# Side-chain swaps in a minibinder against a staphylococcal flavodoxin family protein

The target is a flavodoxin family protein from Staphylococcus.

Target sequence: MKKGILINASKDDNGTTSSLGQALFSQLNYTEISLKNYHIAQIGQQDNTDELEEVMKQLVDADIIAFGTPIYWSDMTGYLKTFIDRLNELMGLNLESDENPLYEKVSYLIVQGTAPEDAIPGIENVIKHISRRFFMSYCGTITNHQTASNENNKLRDKFYS

Starting binder sequence: PINYRELSPEELDEVFRPLGERMTAAIDAGDPAEMMKVMGEAANGDSIDSLWMFVDWYQDNAGLDLEKQGFFNRVLFLKVKELREIQEAAQ

Co-folded model of the target and the binder:
């Protein structure tokens, strides 16, 4: 059975990011992680209280990953950027082997806000790049409930028909 | 050998479009050998960087459904592994 995960990089556990994730994963098995609730240090500041491994266990267990962020200053939140930067630790693995923990996963970007339209392409490029380099299938950007519902229909057809 | 990084976006479209058309046809035909061949041509002298430039272009333009994206990624995985082994053997 396929599992989803929403990586919620907003400061608001019950905000628009979470609502769009609920719409994307409607009637599907999924979990939500709020990155603000985890101690994930910037590269070079890790210590033994770091919780990246706890988030990674849940992300690796999922088949469908939605990265959710509001727009701050034309970019993703620091929560999400720090998490993505920490994925650099996986570059010591042979990603072209069974060592790649993200192989064949599906990814989405959930992005919301009233920022200039050119901010979304920049955030998209980061998520696309990470997805492709881990051999994940980036399946789209969700900015509203209509798009979330459309992608939910595709996920339900593909994995639950 | 063409240096893709020196090309304008319009020139990249012209270089990549015929490769992309062959790639889509190979995917639709279920032909991983032809997919590997197209990727090898896109790598332009076994350059993993060149291959990634084609992949980024192709995945932005092709509109693959989820099943075909998975198939593309599985073959890409094998091609990148092949190129990395060549690179490591040369060191």
């Amino acid at each position: 059975m396929k599992k989803g995960i929403l990586i919620n990089a907003s400061k608001d556990d019950n905000g628009t990011t979470s609502s769009l994730g609920q719409a994307l994963f409607s009637q599907l098995n999924y979990t939500e992680i709020s990155l603000k609730n985890y101690h994930i240090a910037q590269i070079g500041q890790q210590d033994n209280t770091d919780e990246l491994e706890e988030v990674m266990k849940q992300l690796v267990d999922a088949d469908i990953i939605a990265f959710g962020t509001p727009i701050y200053w034309s970019d993703m939140t620091g929560y999400l950027k720090t998490f993505i930067d920490r994925l650099n630790e996986l570059m010591g693995l042979n990603l072209e082997s069974d060592e790649n923990p993200l192989y064949e996963k599906v990814s989405y970007l959930i992005v919301q806000g009233t920022a200039p339209e050119d901010a979304i392409p920049g955030i998209e490029n980061v998520i696309k790049h990470i997805s492709r380099r881990f051999f994940m299938s980036y399946c789209g950007t969700i900015t509203n409930h209509q798009t979330a519902s459309n992608e939910n229909n595709k996920l339900r057809d593909k994995f639950y028909s | 050998p063409i240096n893709y990084r020196e090309l304008s976006p319009e020139e990249l479209d012209e270089v990549f479009r015929p490769l992309g058309e062959r790639m889509t046809a190979a995917i639709d035909a279920g032909d991983p050998a032809e997919m590997m061949k197209v990727m090898g041509e896109a790598a332009n002298g076994d350059s993993i960087d060149s291959l990634w430039m084609f992949v980024d272009w192709y995945q932005d333009n092709a509109g693959l459904d989820l099943e075909k994206q998975g198939f593309f990624n599985r073959v890409l995985f094998l091609k990148v592994k092949e190129l990395r082994e060549i690179q490591e053997a040369a060191q």

All structures and binding effects described here are model predictions, and experiments could show something different.

Round 1. Relative to the starting binder, the L66V/Q69G swaps greatly reduce predicted binding. In binder helix 4, L66 originally rests against target V106, C139 and K158, and Q69 against target S137. The variant has no reliable docked structure. Both side chains shrink, and glycine may also loosen the helix. The starting binder remains the parent sequence.

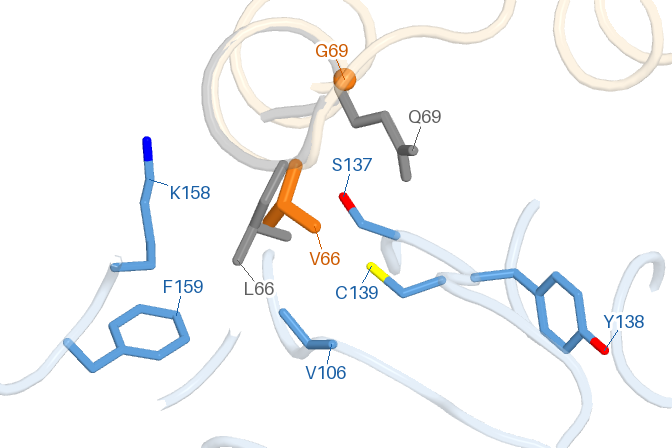
L66V and Q69G, overlaid on the earlier pose near target V106, S137, C139 and K158, with old side chains gray, new ones orange and target residues blue. Dashes in these pictures mark polar contacts in a single prediction; a bond that most other predictions lack is treated as absent in the text.

Round 2. Predicted binding after W52N/F77K is far worse than that of the parent sequence. Binder W52, in helix 3, lies against target R132, R133 and F135, while F77, in helix 4, meets target E96, S97, Y103 and F135. Removing both rings probably uncovers F135, and the variant cannot be placed with confidence. It is dropped.

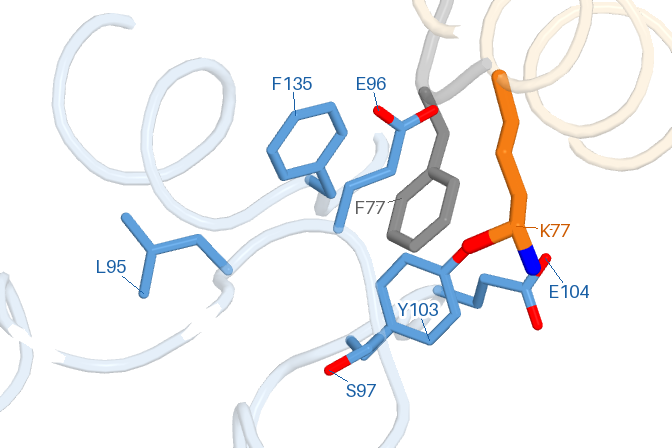
F77K beside target E96, S97, Y103 and F135.

Round 3. Modelled affinity with T24N/F77R improves on the parent sequence. Binder position 24, in helix 1, makes no lasting target contact in either form. R77 no longer touches target S97, but still lies against E96, Y103 and F135 and adds hydrogen bonds to Y103 and the E96 backbone. Arginine's flat, hydrogen-bonding tip plausibly suits this partly aromatic, partly polar loop surface, though neither swap is tested alone. Both are carried forward.

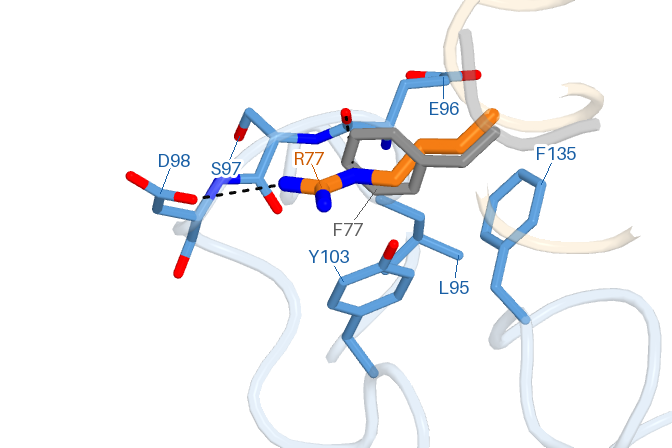
F77R beside target E96, S97, Y103 and F135.

Round 4. V80I/R84F, compared with the new parent sequence, produces looser predicted binding. In binder helix 4, V80 sits against target E96 and F135, whereas the larger I80 only grazes them. F84 still touches E96 but cannot form the salt bridge that R84 makes. Either change could account for the decline, and neither is kept.

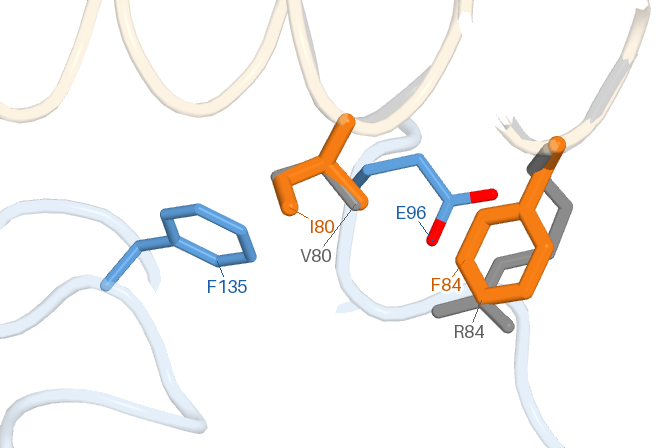
V80I and R84F beside target E96 and F135.

Round 5. D60E/G70S gives essentially no change in computed binding. In binder helix 3, E60 preserves the salt bridges of D60 to target K128 and R132, suggesting that these flexible partners accommodate a longer acid. In helix 4, G70 brushes target S137, and S70 only brushes S137 and E104. The parent sequence stays as it is.

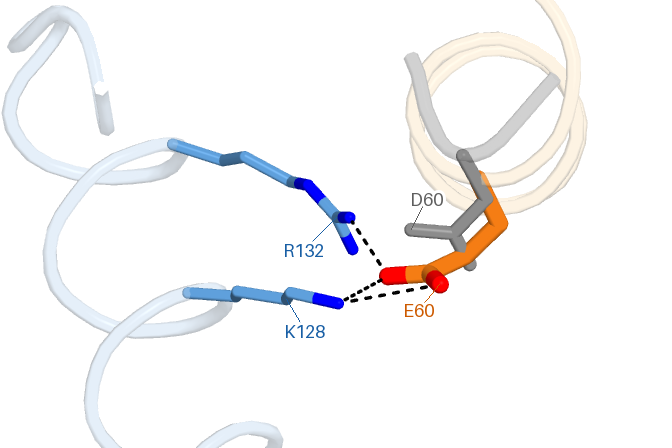
D60E beside target K128 and R132.

Round 6. The R74L/R84N variant reduces predicted binding. Both binder arginines, in helix 4, form salt bridges in the parent sequence, R74 with target E104 and R84 with target E96. L74 makes only glancing contact with target Y103, and N84 offers E96 a neutral hydrogen bond. Losing positive charge opposite these acids is the likely cost, and the swaps are discarded.

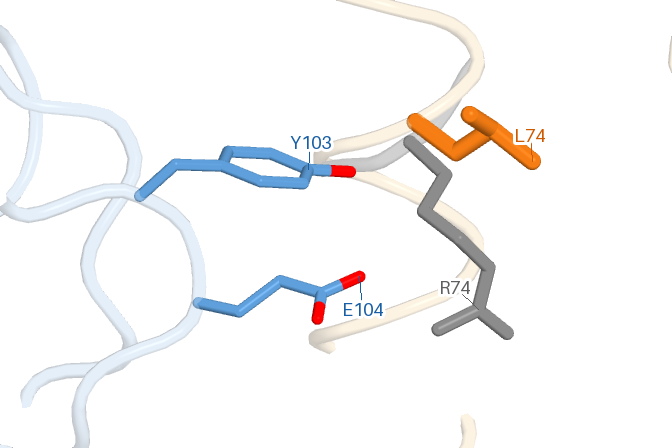
R74L beside target Y103 and E104.

Round 7. Modelled binding after L66E/L76S is much worse than that of the parent sequence. There, binder L66 nestles against target V106, C139 and F159, and L76, also in helix 4, against target F135. No dependable complex emerges for the variant, which is dropped. A charge and a small hydroxyl are presumably poor replacements on these nonpolar surfaces.

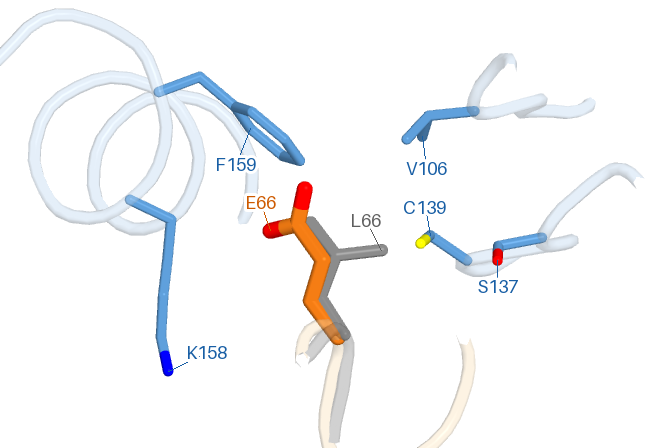
L66E, overlaid on the earlier pose near target V106, C139 and F159.

Round 8. Predicted affinity with I27V/Q59S declines from the parent sequence. Binder position 27, in helix 1, has no persistent target contact before or after. In helix 3, S59 still touches target R132 but lacks the hydrogen bond made by Q59. Binder L66 also loses target F159, and R77 its hydrogen bond to target Y103, so the effect may be spread across the interface. Neither swap is kept.

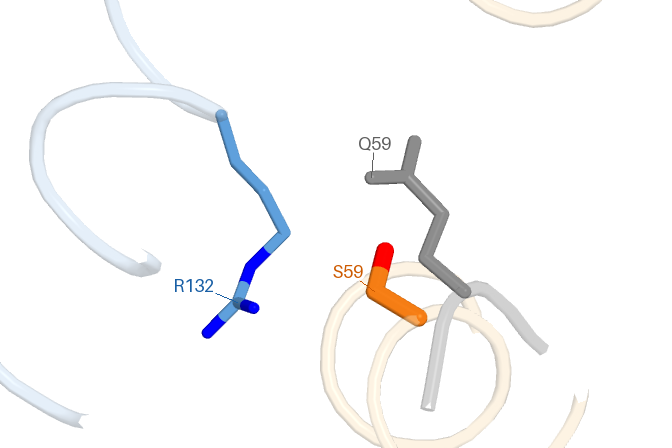
Q59S beside target R132.

Round 9. D60G/V80I, set against the parent sequence, produces far looser predicted binding, with no trustworthy pose. Glycine removes the salt bridges from binder D60 to target K128 and R132 and may destabilize helix 3. V80I again alters the contact with target E96 and F135. The fall is larger than in round 4, which also includes V80I, hinting that the acid matters. The variant is discarded.

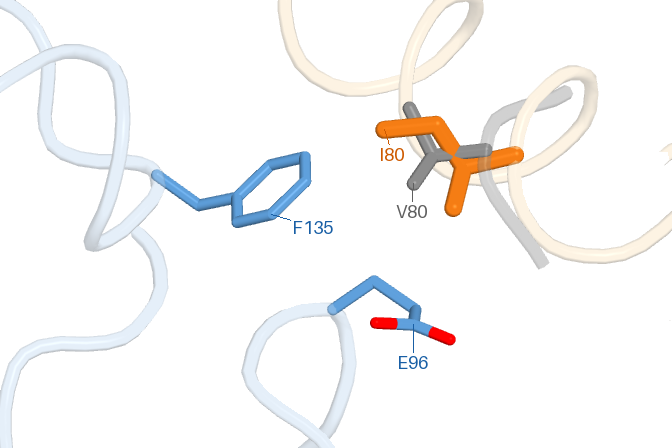
V80I beside target E96 and F135.

Round 10. R77W/R84P gives a much worse predicted binder, whose placement on the target is uncertain. Tryptophan is unlikely to reproduce the hydrogen bonds from binder R77 to target Y103 and the E96 backbone. Proline removes the R84 salt bridge to E96 and may distort helix 4. The parent sequence is retained.

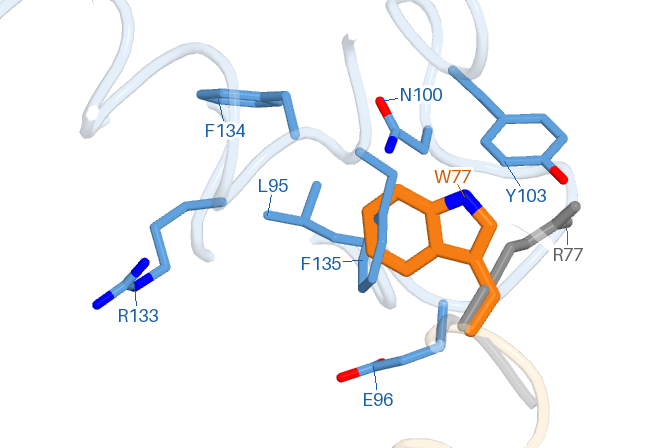
R77W, overlaid on the earlier pose near target E96, Y103 and F135.

Round 11. The D60W/R77K variant sharply reduces computed binding and yields no reliable complex. A bulky, neutral ring replaces the binder acid that pairs with target K128 and R132. Lysine keeps the charge of R77 but lacks its broad, flat tip beside target E96 and Y103. Their shares of the loss cannot be separated, and both are dropped.

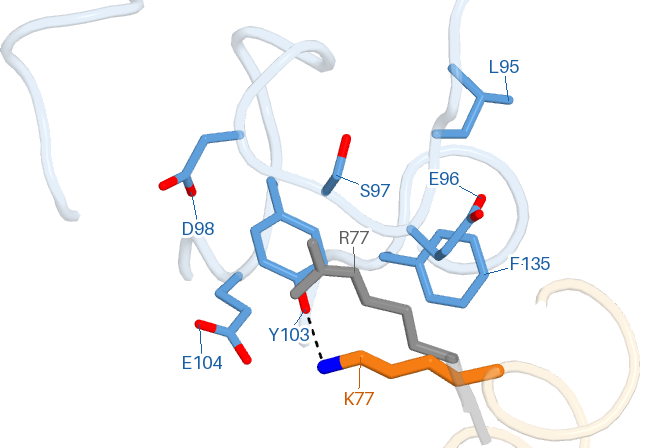
R77K beside target E96, Y103 and F135.

Round 12. Predicted binding after R74Q/R77K is far below that of the parent sequence. Binder Q74 makes a hydrogen bond to target E104 in place of a salt bridge. K77 now pairs with E104 and keeps target Y103 and F135, but loses E96, including the backbone hydrogen bond. Binder V80 loses E96 too. A weakened hold on this loop may explain the result, and the variant is set aside.

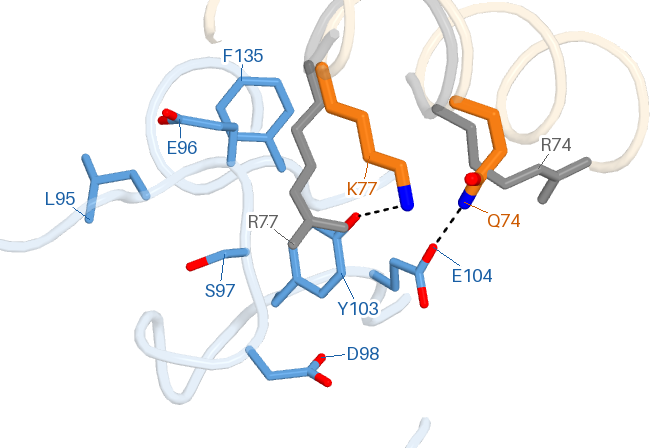
R77K and R74Q beside target E96, Y103, E104 and F135.

Round 13. Modelled affinity with R77K/V80H declines steeply. Binder K77 again trades target E96 for E104, while H80 stays on target F135 and hydrogen-bonds to E96. Binder R84 gains a hydrogen bond to target N94, but R74, L66 and Q69 lose their respective contacts with target E104, F159 and S137. The new polar contacts apparently fail to compensate, and neither swap is kept.

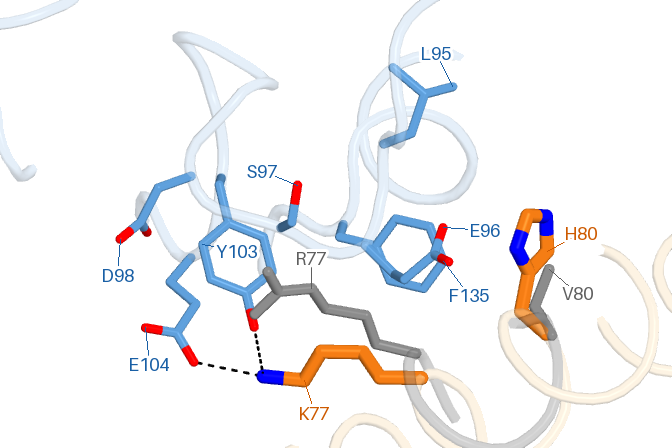
R77K and V80H beside target E96, Y103, E104 and F135.

Round 14. W52Q/V80F, compared with the parent sequence, produces much looser predicted binding and no credible docking. Glutamine removes the broad ring that binder W52 lays against target R132, R133 and F135. Phenylalanine may crowd the space that V80 fills beside target E96 and F135. The variant is dropped.

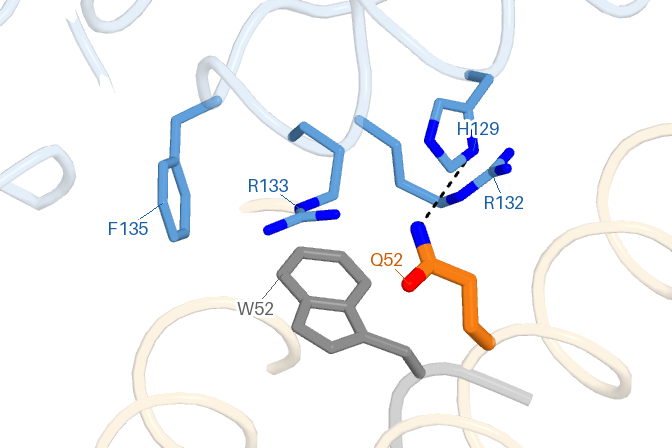
W52Q beside target R132, R133 and F135.

Round 15. Q59L/L66I gives a better predicted binder. Binder L59 stays against target R132 without the hydrogen bond of Q59, while I66 keeps target C139 but loses V106 and F159. These contacts do not explain the gain. Leucine may suit the nonpolar stem of R132 or stabilize helix 3, but neither swap is isolated. Both enter the parent sequence.

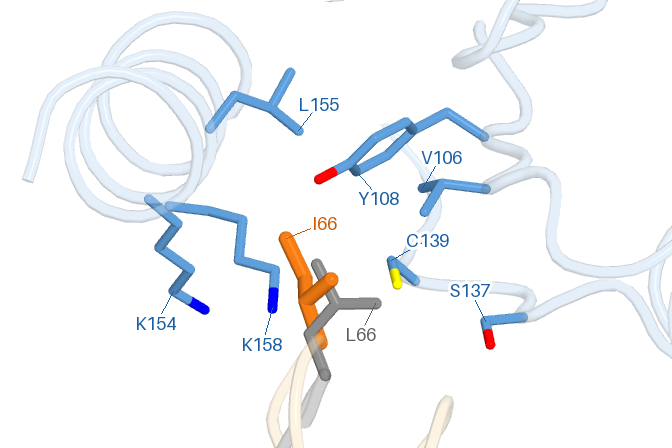
L66I beside target V106, C139 and K158.

Round 16. The W52S/N73S variant greatly reduces predicted binding and has no dependable pose. In the parent sequence, binder N73 in helix 4 hydrogen-bonds to target S137 and the M136 backbone, which serine may be too short to reach. W52S again strips the ring from target R132, R133 and F135. Neither swap is kept.

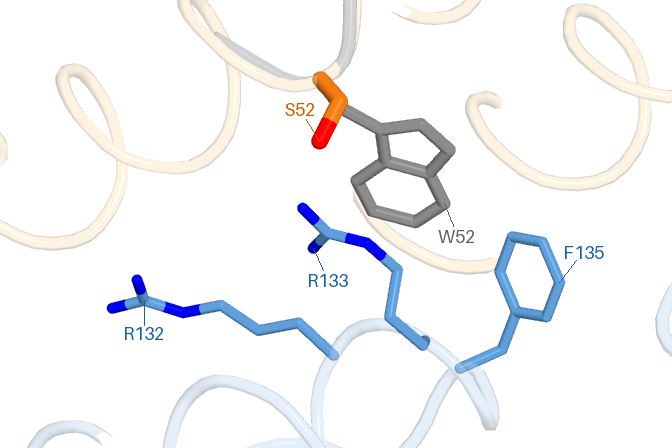
W52S, overlaid on the earlier pose near target R132, R133 and F135.

Round 17. Computed binding after D56E/L59N is far worse than that of the parent sequence, and the docking is unreliable. In helix 3, binder D56 forms salt bridges with target R132 and R133, and L59 leans on R132. Glutamate keeps the charge but may misplace it, while asparagine offers less nonpolar surface. The variant is discarded.

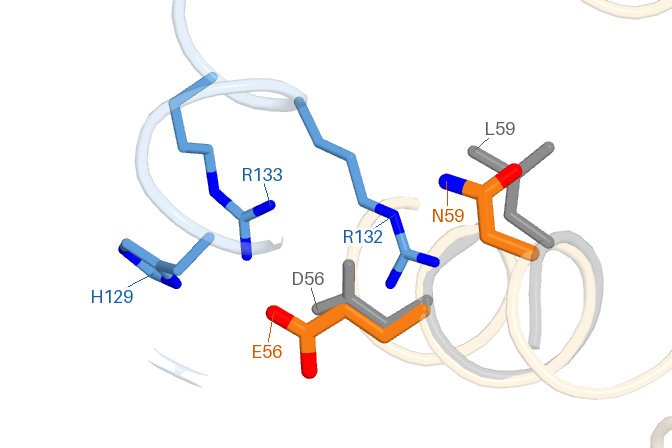
D56E and L59N, overlaid on the earlier pose near target R132 and R133.

The best design comes from round 15 and carries T24N, Q59L, L66I and F77R. Its interface is modelled with confidence, and it is predicted to bind far better than the starting binder.

Final binder sequence: PINYRELSPEELDEVFRPLGERMNAAIDAGDPAEMMKVMGEAANGDSIDSLWMFVDWYLDNAGLDIEKQGFFNRVLRLKVKELREIQEAAQ

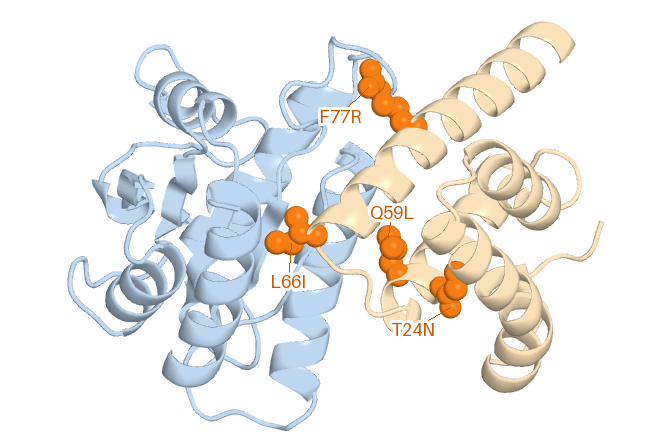
The final complex, with the target pale blue, the binder pale orange and side chains that differ from the start as orange spheres.

Because the swaps come in pairs, preferences at single positions are inferences. On binder helix 3, the predictions favor W52 against target R132, R133 and F135, aspartate at 56 facing R132 and R133, leucine at 59 along R132, and either aspartate or glutamate at 60 facing K128 and R132.

On binder helix 4, they favor isoleucine or leucine at 66 against target C139, with Q69 and N73 hydrogen-bonding along target M136 to Y138. L76 and the compact V80 cover target F135. Arginine at 77 engages target Y103 and the E96 backbone, K81 lies against E96, and arginines at 74 and 84 supply positive charge toward E104 and E96.

The predictions argue against variants that replace W52 with smaller polar residues, remove the acid at 60 or the charge at 74 or 84, enlarge V80, or put polar groups at 66 and 76. They also disfavor glycine or proline at helical contact positions, and lysine or tryptophan in place of R77.